Target, a bacteriocin immunity protein from Burkholderiaceae: MNRDELIVLIGRMRESNYASDEEAENDIEILNRNVADPYAMDYIFQKEYEDMSLEEVVDKILSYRPIQL

Starting nanobody (VHH): QVQLVESGGGLVQPGGSLRLSCAASGFTRDSFGMRGLGWFRQAPGQGLEAVAAIRSGGSSTYYADSVKGRFTISRDNSKNTLYLQMNSLRAEDTAVYYCAASRRLLTTNAYDYHYWGQGTLVTVSS

Folding the sequences together gives this model.
Amino acid sequence: MNRDELIVLIGRMRESNYASDEEAENDIEILNRNVADPYAMDYIFQKEYEDMSLEEVVDKILSYRPIQL
Amino acid sequence: QVQLVESGGGLVQPGGSLRLSCAASGFTRDSFGMRGLGWFRQAPGQGLEAVAAIRSGGSSTYYADSVKGRFTISRDNSKNTLYLQMNSLRAEDTAVYYCAASRRLLTTNAYDYHYWGQGTLVTVSS
Repeated sequence: MNRDELIVLIGRMRESNYASDEEAENDIEILNRNVADPYAMDYIFQKEYEDMSLEEVVDKILSYRPIQL
Repeated sequence: QVQLVESGGGLVQPGGSLRLSCAASGFTRDSFGMRGLGWFRQAPGQGLEAVAAIRSGGSSTYYADSVKGRFTISRDNSKNTLYLQMNSLRAEDTAVYYCAASRRLLTTNAYDYHYWGQGTLVTVSS
């Protein structure tokens, strides 16, 4: 999933104008399958990140480095 | 800041019941309801065991074979709370019980859980 696609997805999730729980769950599943950062949902929904633009959120998600062993 | 706080643990006789609660704070914009939740336990000298898990919307549940029919997991997303009703308690249920929240909709894998409570002790003893 490229940067522009993530911006669209995360924008939709932040607006949270879903008609049903199933629609919201589908977007969560898409995010989880395409994003490695375990805290990505927090950047979308948590108040401490509310001033970040969609681009900043996406760039933060894409900058995530998995734990190196 | 996300916090999970368990309560309701204690000492109980075999055959007794306890209800554990897990109060979540710091999840905004109804995001608590978007997460799979789970109860895990660790007995002295044992590894961490998945006890029960519940889907984000509450429609599906998982139970370990050792607790099926005795324990019931439930959630109240409007109160940001997860519950574990424990009936017909046995000595082998003695453990520290942890609640946890995942980014996944439903999982029993502890590695999928990134928010954990501090735990509440349940002791089942005569």

The site is mostly helical. On the target, E25, I28, E29 and N32 line one stretch of helix, Y39, M41, D42 and F45 line another, and loops supply P38, Q46 and K47. The nanobody's CDR1 lies over the target's M41, F45 and Q46, CDR2 meets its E25, and CDR3 reaches from its E25 across to Y39 and D42. Numbering is sequential along each chain, with no antibody scheme. Every structure here is computed, and each outcome comes from comparing modelled interfaces rather than from measurement.

Round 1 tries G36A in CDR1, and predicted binding is reduced relative to the start. G36 has no steady contact with the target, yet the alanine variant cannot be placed on it reliably. Contacts don't explain this, though the loop may need glycine's small size or backbone freedom.

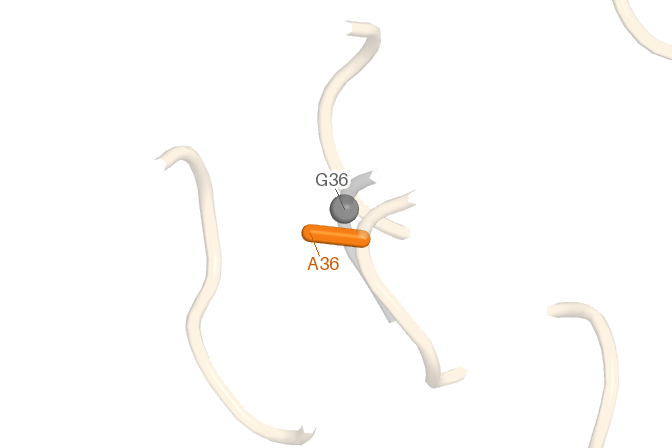
G36A, with no target residue near enough to draw; close-ups show the old side chain in gray, the new one in orange and target residues in blue. Here and below, any dashes link polar atoms that lie close in one sampled model; the description keeps to bonds found in a majority of the models.

Round 2 combines S31L with G36A, both in CDR1, and also reduces predicted binding. S31 rests against the target's F45 and hydrogen bonds to its Q46, a bond that a leucine side chain cannot make. The variant's pose is uncertain, and since G36A is unfavorable alone, the effect of S31L is unknown.

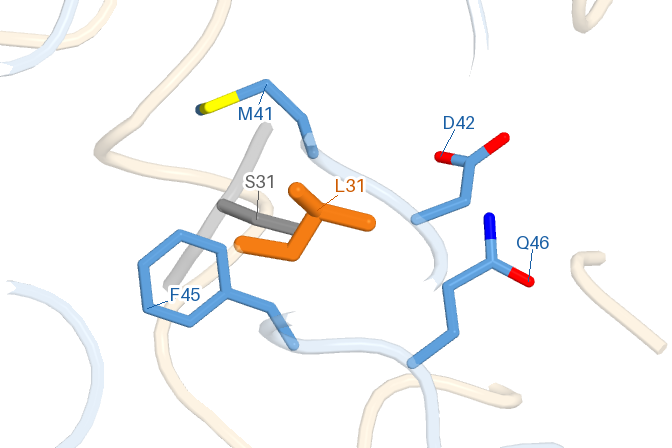
S31L beside target residues M41, D42, F45 and Q46.

In round 3, S56K in CDR2 gives reduced predicted binding. S56 hydrogen bonds to the target's E25, so a lysine might look like an easy salt bridge, but no dependable pose emerges. Possibly a long side chain doesn't fit where the short serine already reaches the carboxylate.

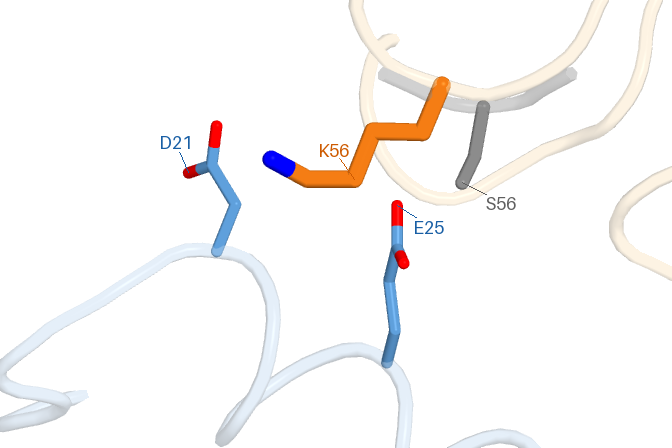
S56K laid onto the earlier design's pose, with target residues D21 and E25.

Round 4 brings F27Q in CDR1, and predicted binding is reduced. F27 only grazes the target's Q46, so direct contact hardly explains why the variant has no clear placement. An aromatic residue here often supports the fold of CDR1, which glutamine may do less well.

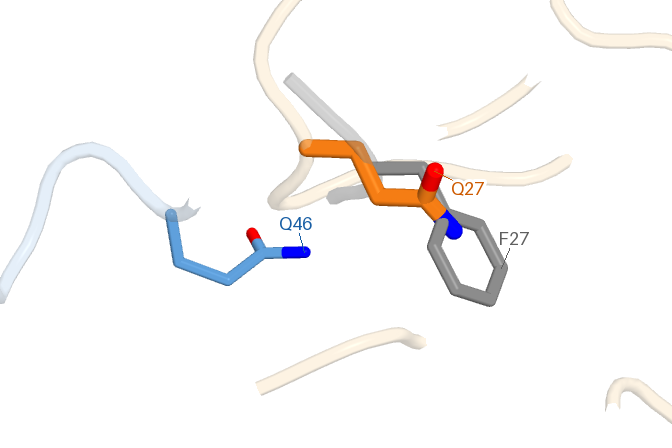
F27Q near target residue Q46.

Round 5 tries R103G in CDR3, and predicted binding is improved. The arginine lies against the target's N32 and P38 and hydrogen bonds to the backbone of its V35 and D37. Glycine keeps only the main-chain bond to target N32, but its neighbors pick up contacts: binder R104 now bonds to the N32 backbone, and the backbone of binder L105 bonds to N32 too.

Removing the bulk probably lets the loop settle against the helix. That seems to outweigh the packing lost between binder M34 and target M41, and between binder Y115 and target Y39. This variant becomes the running best.

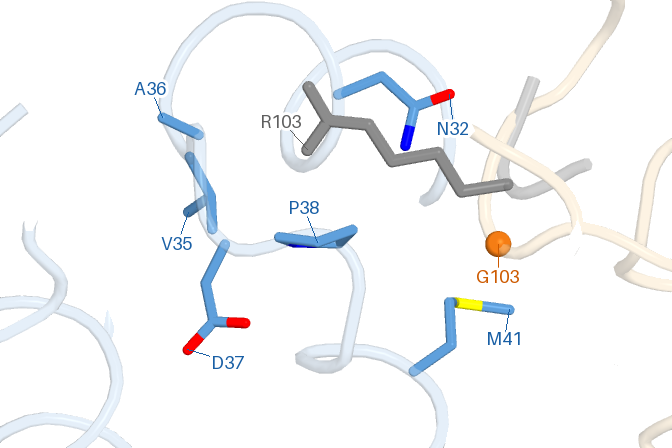
R103G among target residues N32, V35, D37 and P38.

Round 6 pairs S59V in CDR2 with L105F in CDR3, and the result is reduced predicted binding. S59 just brushes the target's E25, whereas L105 nestles against its E25, I28 and E29 and bonds to N32 through the backbone. The leucine has more to lose, but with an uncertain pose this round cannot separate the mutations.

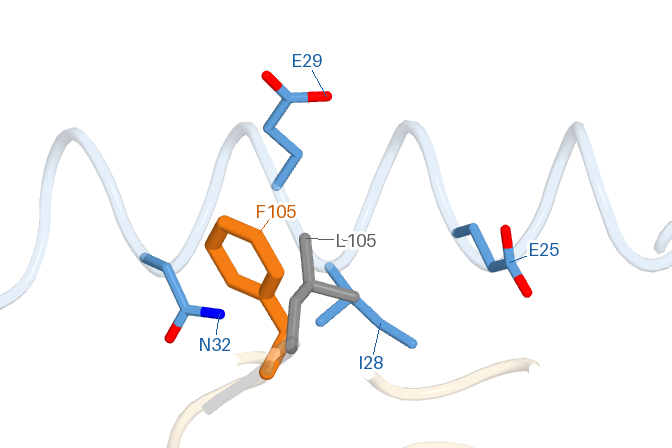
L105F from the paired mutations, with target residues E25, I28, E29 and N32.

In round 7, R35Y in CDR1 improves predicted binding. The arginine forms a salt bridge with the target's D42. Tyrosine gives up the charge but still hydrogen bonds to D42, also reaches target Q46, and lays its ring against target M41. A ring tipped with a hydroxyl appears well suited to this partly greasy, partly polar patch. Elsewhere, binder M34 gains contact with target A24, while binder G26 loses its backbone bond to Q46. R35Y is carried forward with R103G.

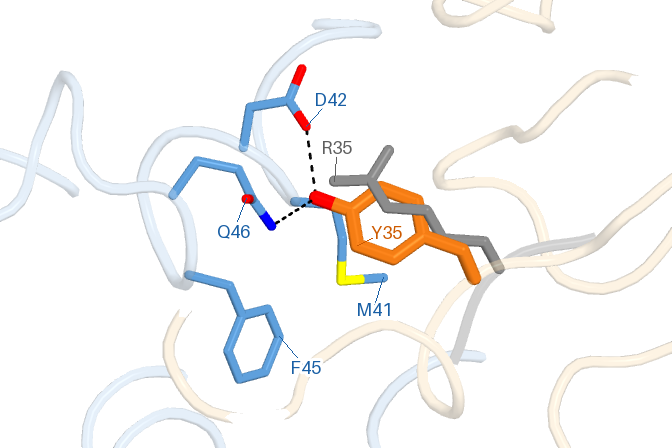
R35Y facing target residues M41, D42, F45 and Q46.

Round 8 tests Y35G at the same position, and predicted binding is sharply reduced. Glycine has no side chain to cover the target's M41 or bond to its D42 and Q46, and the complex is no longer well defined. This suggests that tyrosine contributes something of its own, beyond removing the arginine.

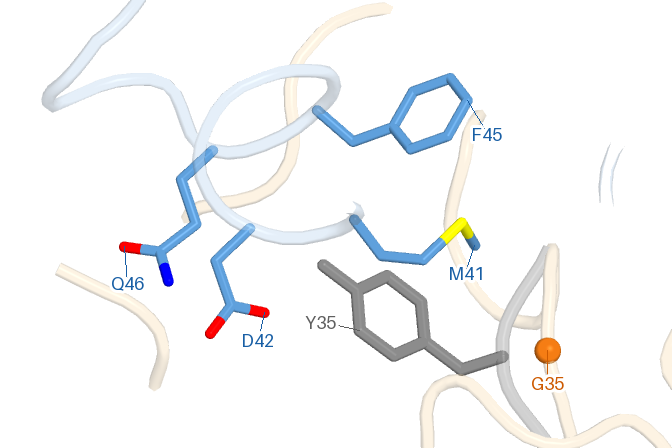
Y35G with target residues M41, D42, F45 and Q46.

With Y35N in round 9, predicted binding is again greatly reduced, and there is no trustworthy pose. Asparagine can hydrogen bond, so polarity alone seems insufficient. It probably lacks the length and flat surface that let tyrosine lie on the target's M41 while reaching its D42 and Q46. Y35 stays.

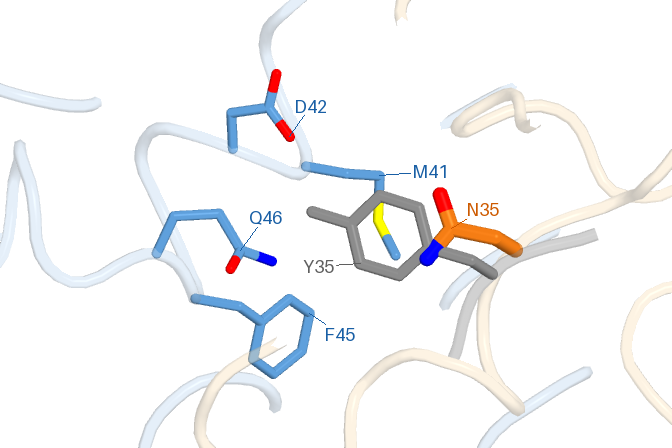
Y35N with target residues M41, D42, F45 and Q46.

Round 10 combines R29W in CDR1 with S59I in CDR2, which reduces predicted binding by a wide margin. R29 leans on the target's F45 and R14, despite sharing the latter's positive charge, and S59 sits at the edge of target E25. Both replacements are bulky and hydrophobic next to charged residues. Either could be responsible, and the variant's placement is too uncertain to tell.

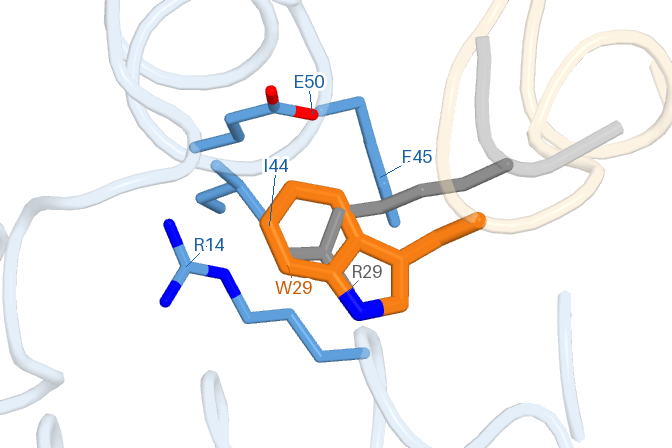
R29W near target residues R14, I44, F45 and E50.

Round 11 brings R55S in CDR2, and predicted binding is improved. The salt bridge to the target's E25 becomes a serine hydrogen bond, and the backbone of binder G58 now bonds to E25 as well. A plausible reading is that the shorter side chain lets the loop close around the carboxylate, which would also fit the S56K result. R55S joins the running best.

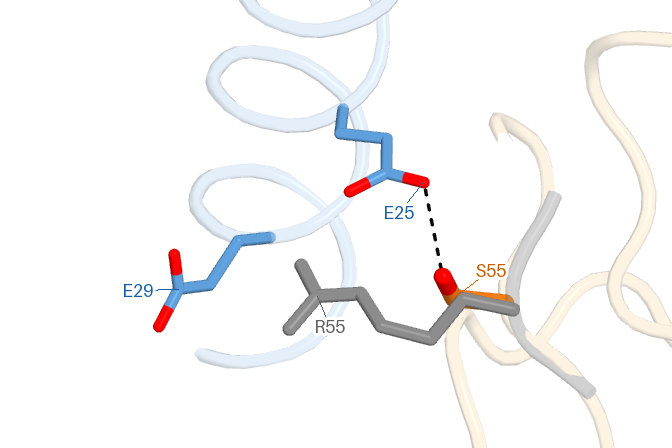
R55S beside target residues E25 and E29.

In round 12, R29S in CDR1 and H114D in CDR3 together give reduced predicted binding. Serine loses the arginine's contact with the target's R14 and only skims its F45. H114 lies against the target's P38 and Y39, while aspartate keeps only Y39 and brings a negative charge close to target D42. Lost packing and charge repulsion are both reasonable explanations, and neither mutation is tested alone.

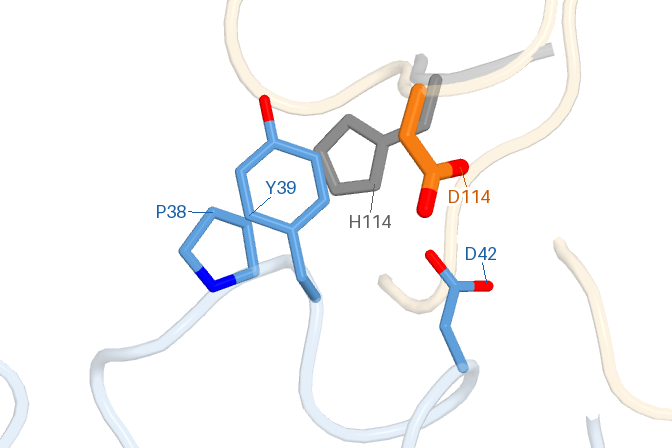
H114D with target residues P38, Y39 and D42.

Round 13 pairs D112Y with H114R, both in CDR3, and improves predicted binding. D112 has no consistent target contact, whereas tyrosine rests on the target's P38. R114 preserves the histidine's contacts with target P38 and Y39 and adds a salt bridge to D42. Binder Y111 also comes onto P38 and hydrogen bonds to target Y64, and binder Y35 gains a bond to the D42 backbone.

Aromatic rings generally sit well on proline, and a more positive loop should suit the nearby acid, so either mutation or both may be responsible. Both are carried forward.

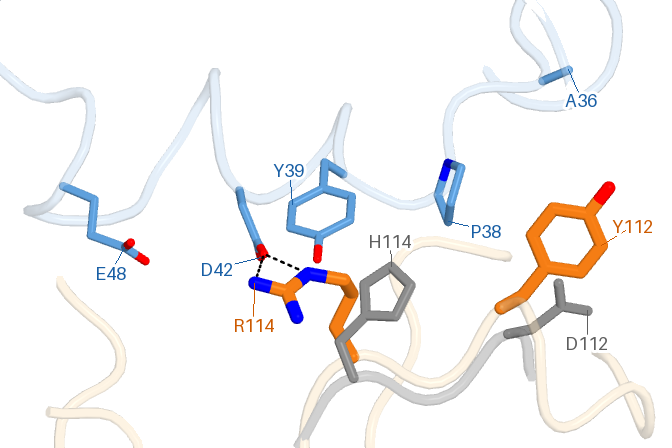
D112Y and H114R with target residues A36, P38, Y39, D42 and E48.

Round 14 tries G103Y in CDR3, and predicted binding is strongly reduced. Locally the tyrosine looks productive: it keeps the main-chain bond to the target's N32, bonds to the backbone of its A36, and touches its D37, P38 and M41. However, binder Y35 loses its bonds to the backbone of target M41 and D42, and binder Y111 comes off P38. As with the original arginine, a large side chain here seems to make its contacts at the expense of other residues.

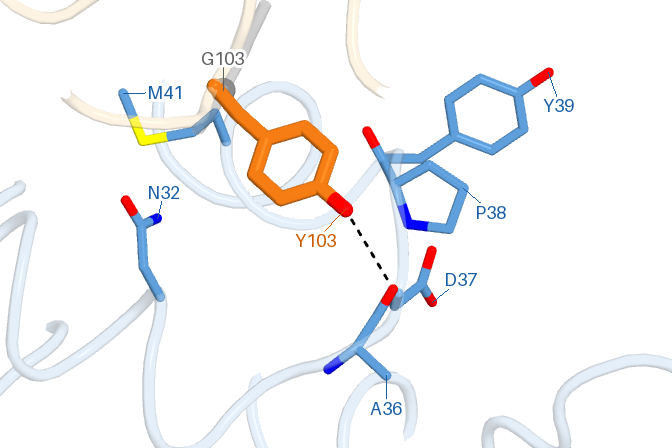
G103Y among target residues N32, A36, D37, P38 and M41.

Round 15 tests L105F in CDR3 on its own, with greatly reduced predicted binding as the result. Phenylalanine retains the contacts with the target's E25 and E29 and the backbone bond to N32, but loses target I28. Leucine's branched shape probably reaches that hydrophobic spot in a way the flat ring cannot. This makes L105F a likely contributor in round 6, although the background differs.

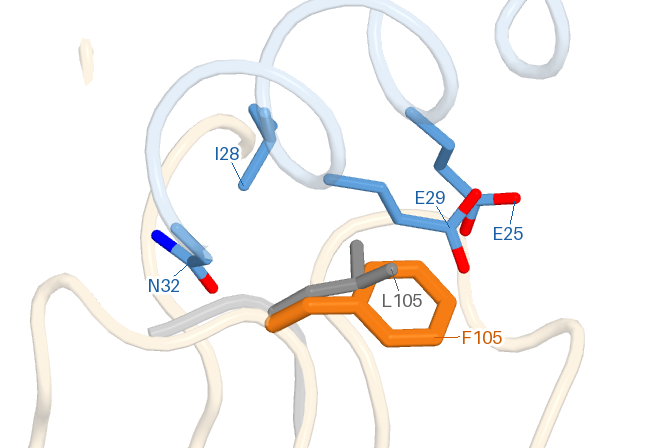
L105F alone, with target residues E25, I28, E29 and N32.

In round 16, G26L in CDR1 leaves predicted binding essentially unchanged. Glycine and leucine both have only a glancing contact with the target's Q46, so the added side chain seems to find little to engage or obstruct. The mutation is not kept.

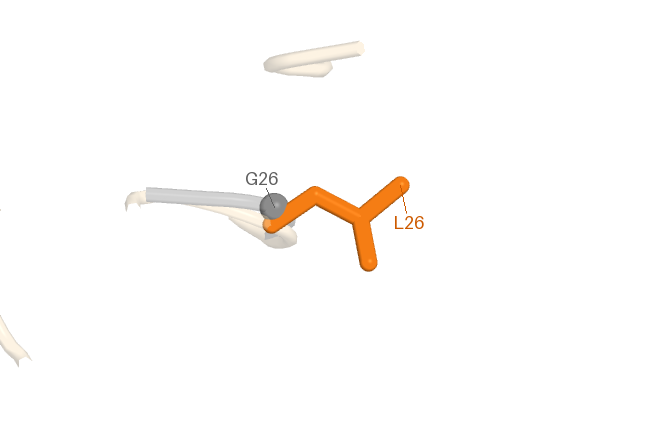
G26L, with no target residue close enough to be drawn.

The overall best is the round 13 design, which carries R35Y, R55S, R103G, D112Y and H114R. Its predicted binding is greatly improved over the start, and its interface is modelled with confidence.

Final sequence: QVQLVESGGGLVQPGGSLRLSCAASGFTRDSFGMYGLGWFRQAPGQGLEAVAAISSGGSSTYYADSVKGRFTISRDNSKNTLYLQMNSLRAEDTAVYYCAASGRLLTTNAYYYRYWGQGTLVTVSS

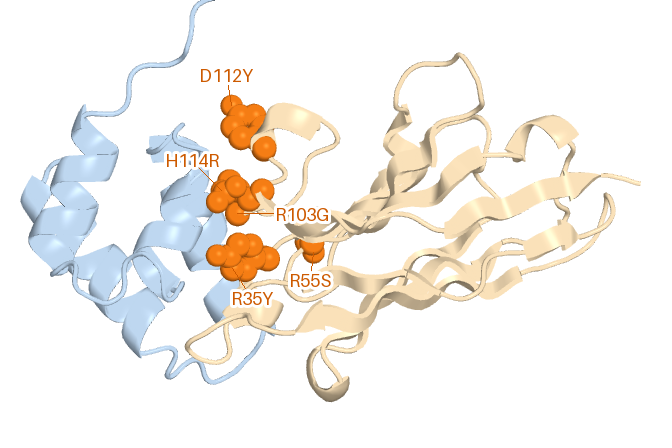
The whole final complex, with the target in pale blue, the binder in pale orange and the side chains that differ from the start as orange spheres.

For this target, the predictions favor a CDR1 that mixes packing with hydrogen bonds. Tyrosine is the best residue tried at binder position 35, where it covers target M41 and bonds to D42 and Q46. Binder T28 and S31 also bond to Q46, while R29, S31 and M34 surround target F45. Binder F27 and G36 look worth keeping despite having little direct contact.

In CDR2, they favor small residues around the target's E25, which the final design holds through S55, S59 and the backbones of G57 and G58. In CDR3, they favor glycine at 103, with the loop close against target N32, and leucine at 105 against target I28. Tyrosine at 112 and arginine at 114 are favored as a pair, joining binder Y111 and Y115 over the target's P38, Y39 and D42.

The predictions argue against bulk at binder position 103, phenylalanine at 105 and short side chains at 35. They also argue against answering every target acid with a positive charge: arginine at 114 belongs to the best design, but tyrosine outranks arginine at 35, and serine outranks both arginine at 55 and lysine at 56.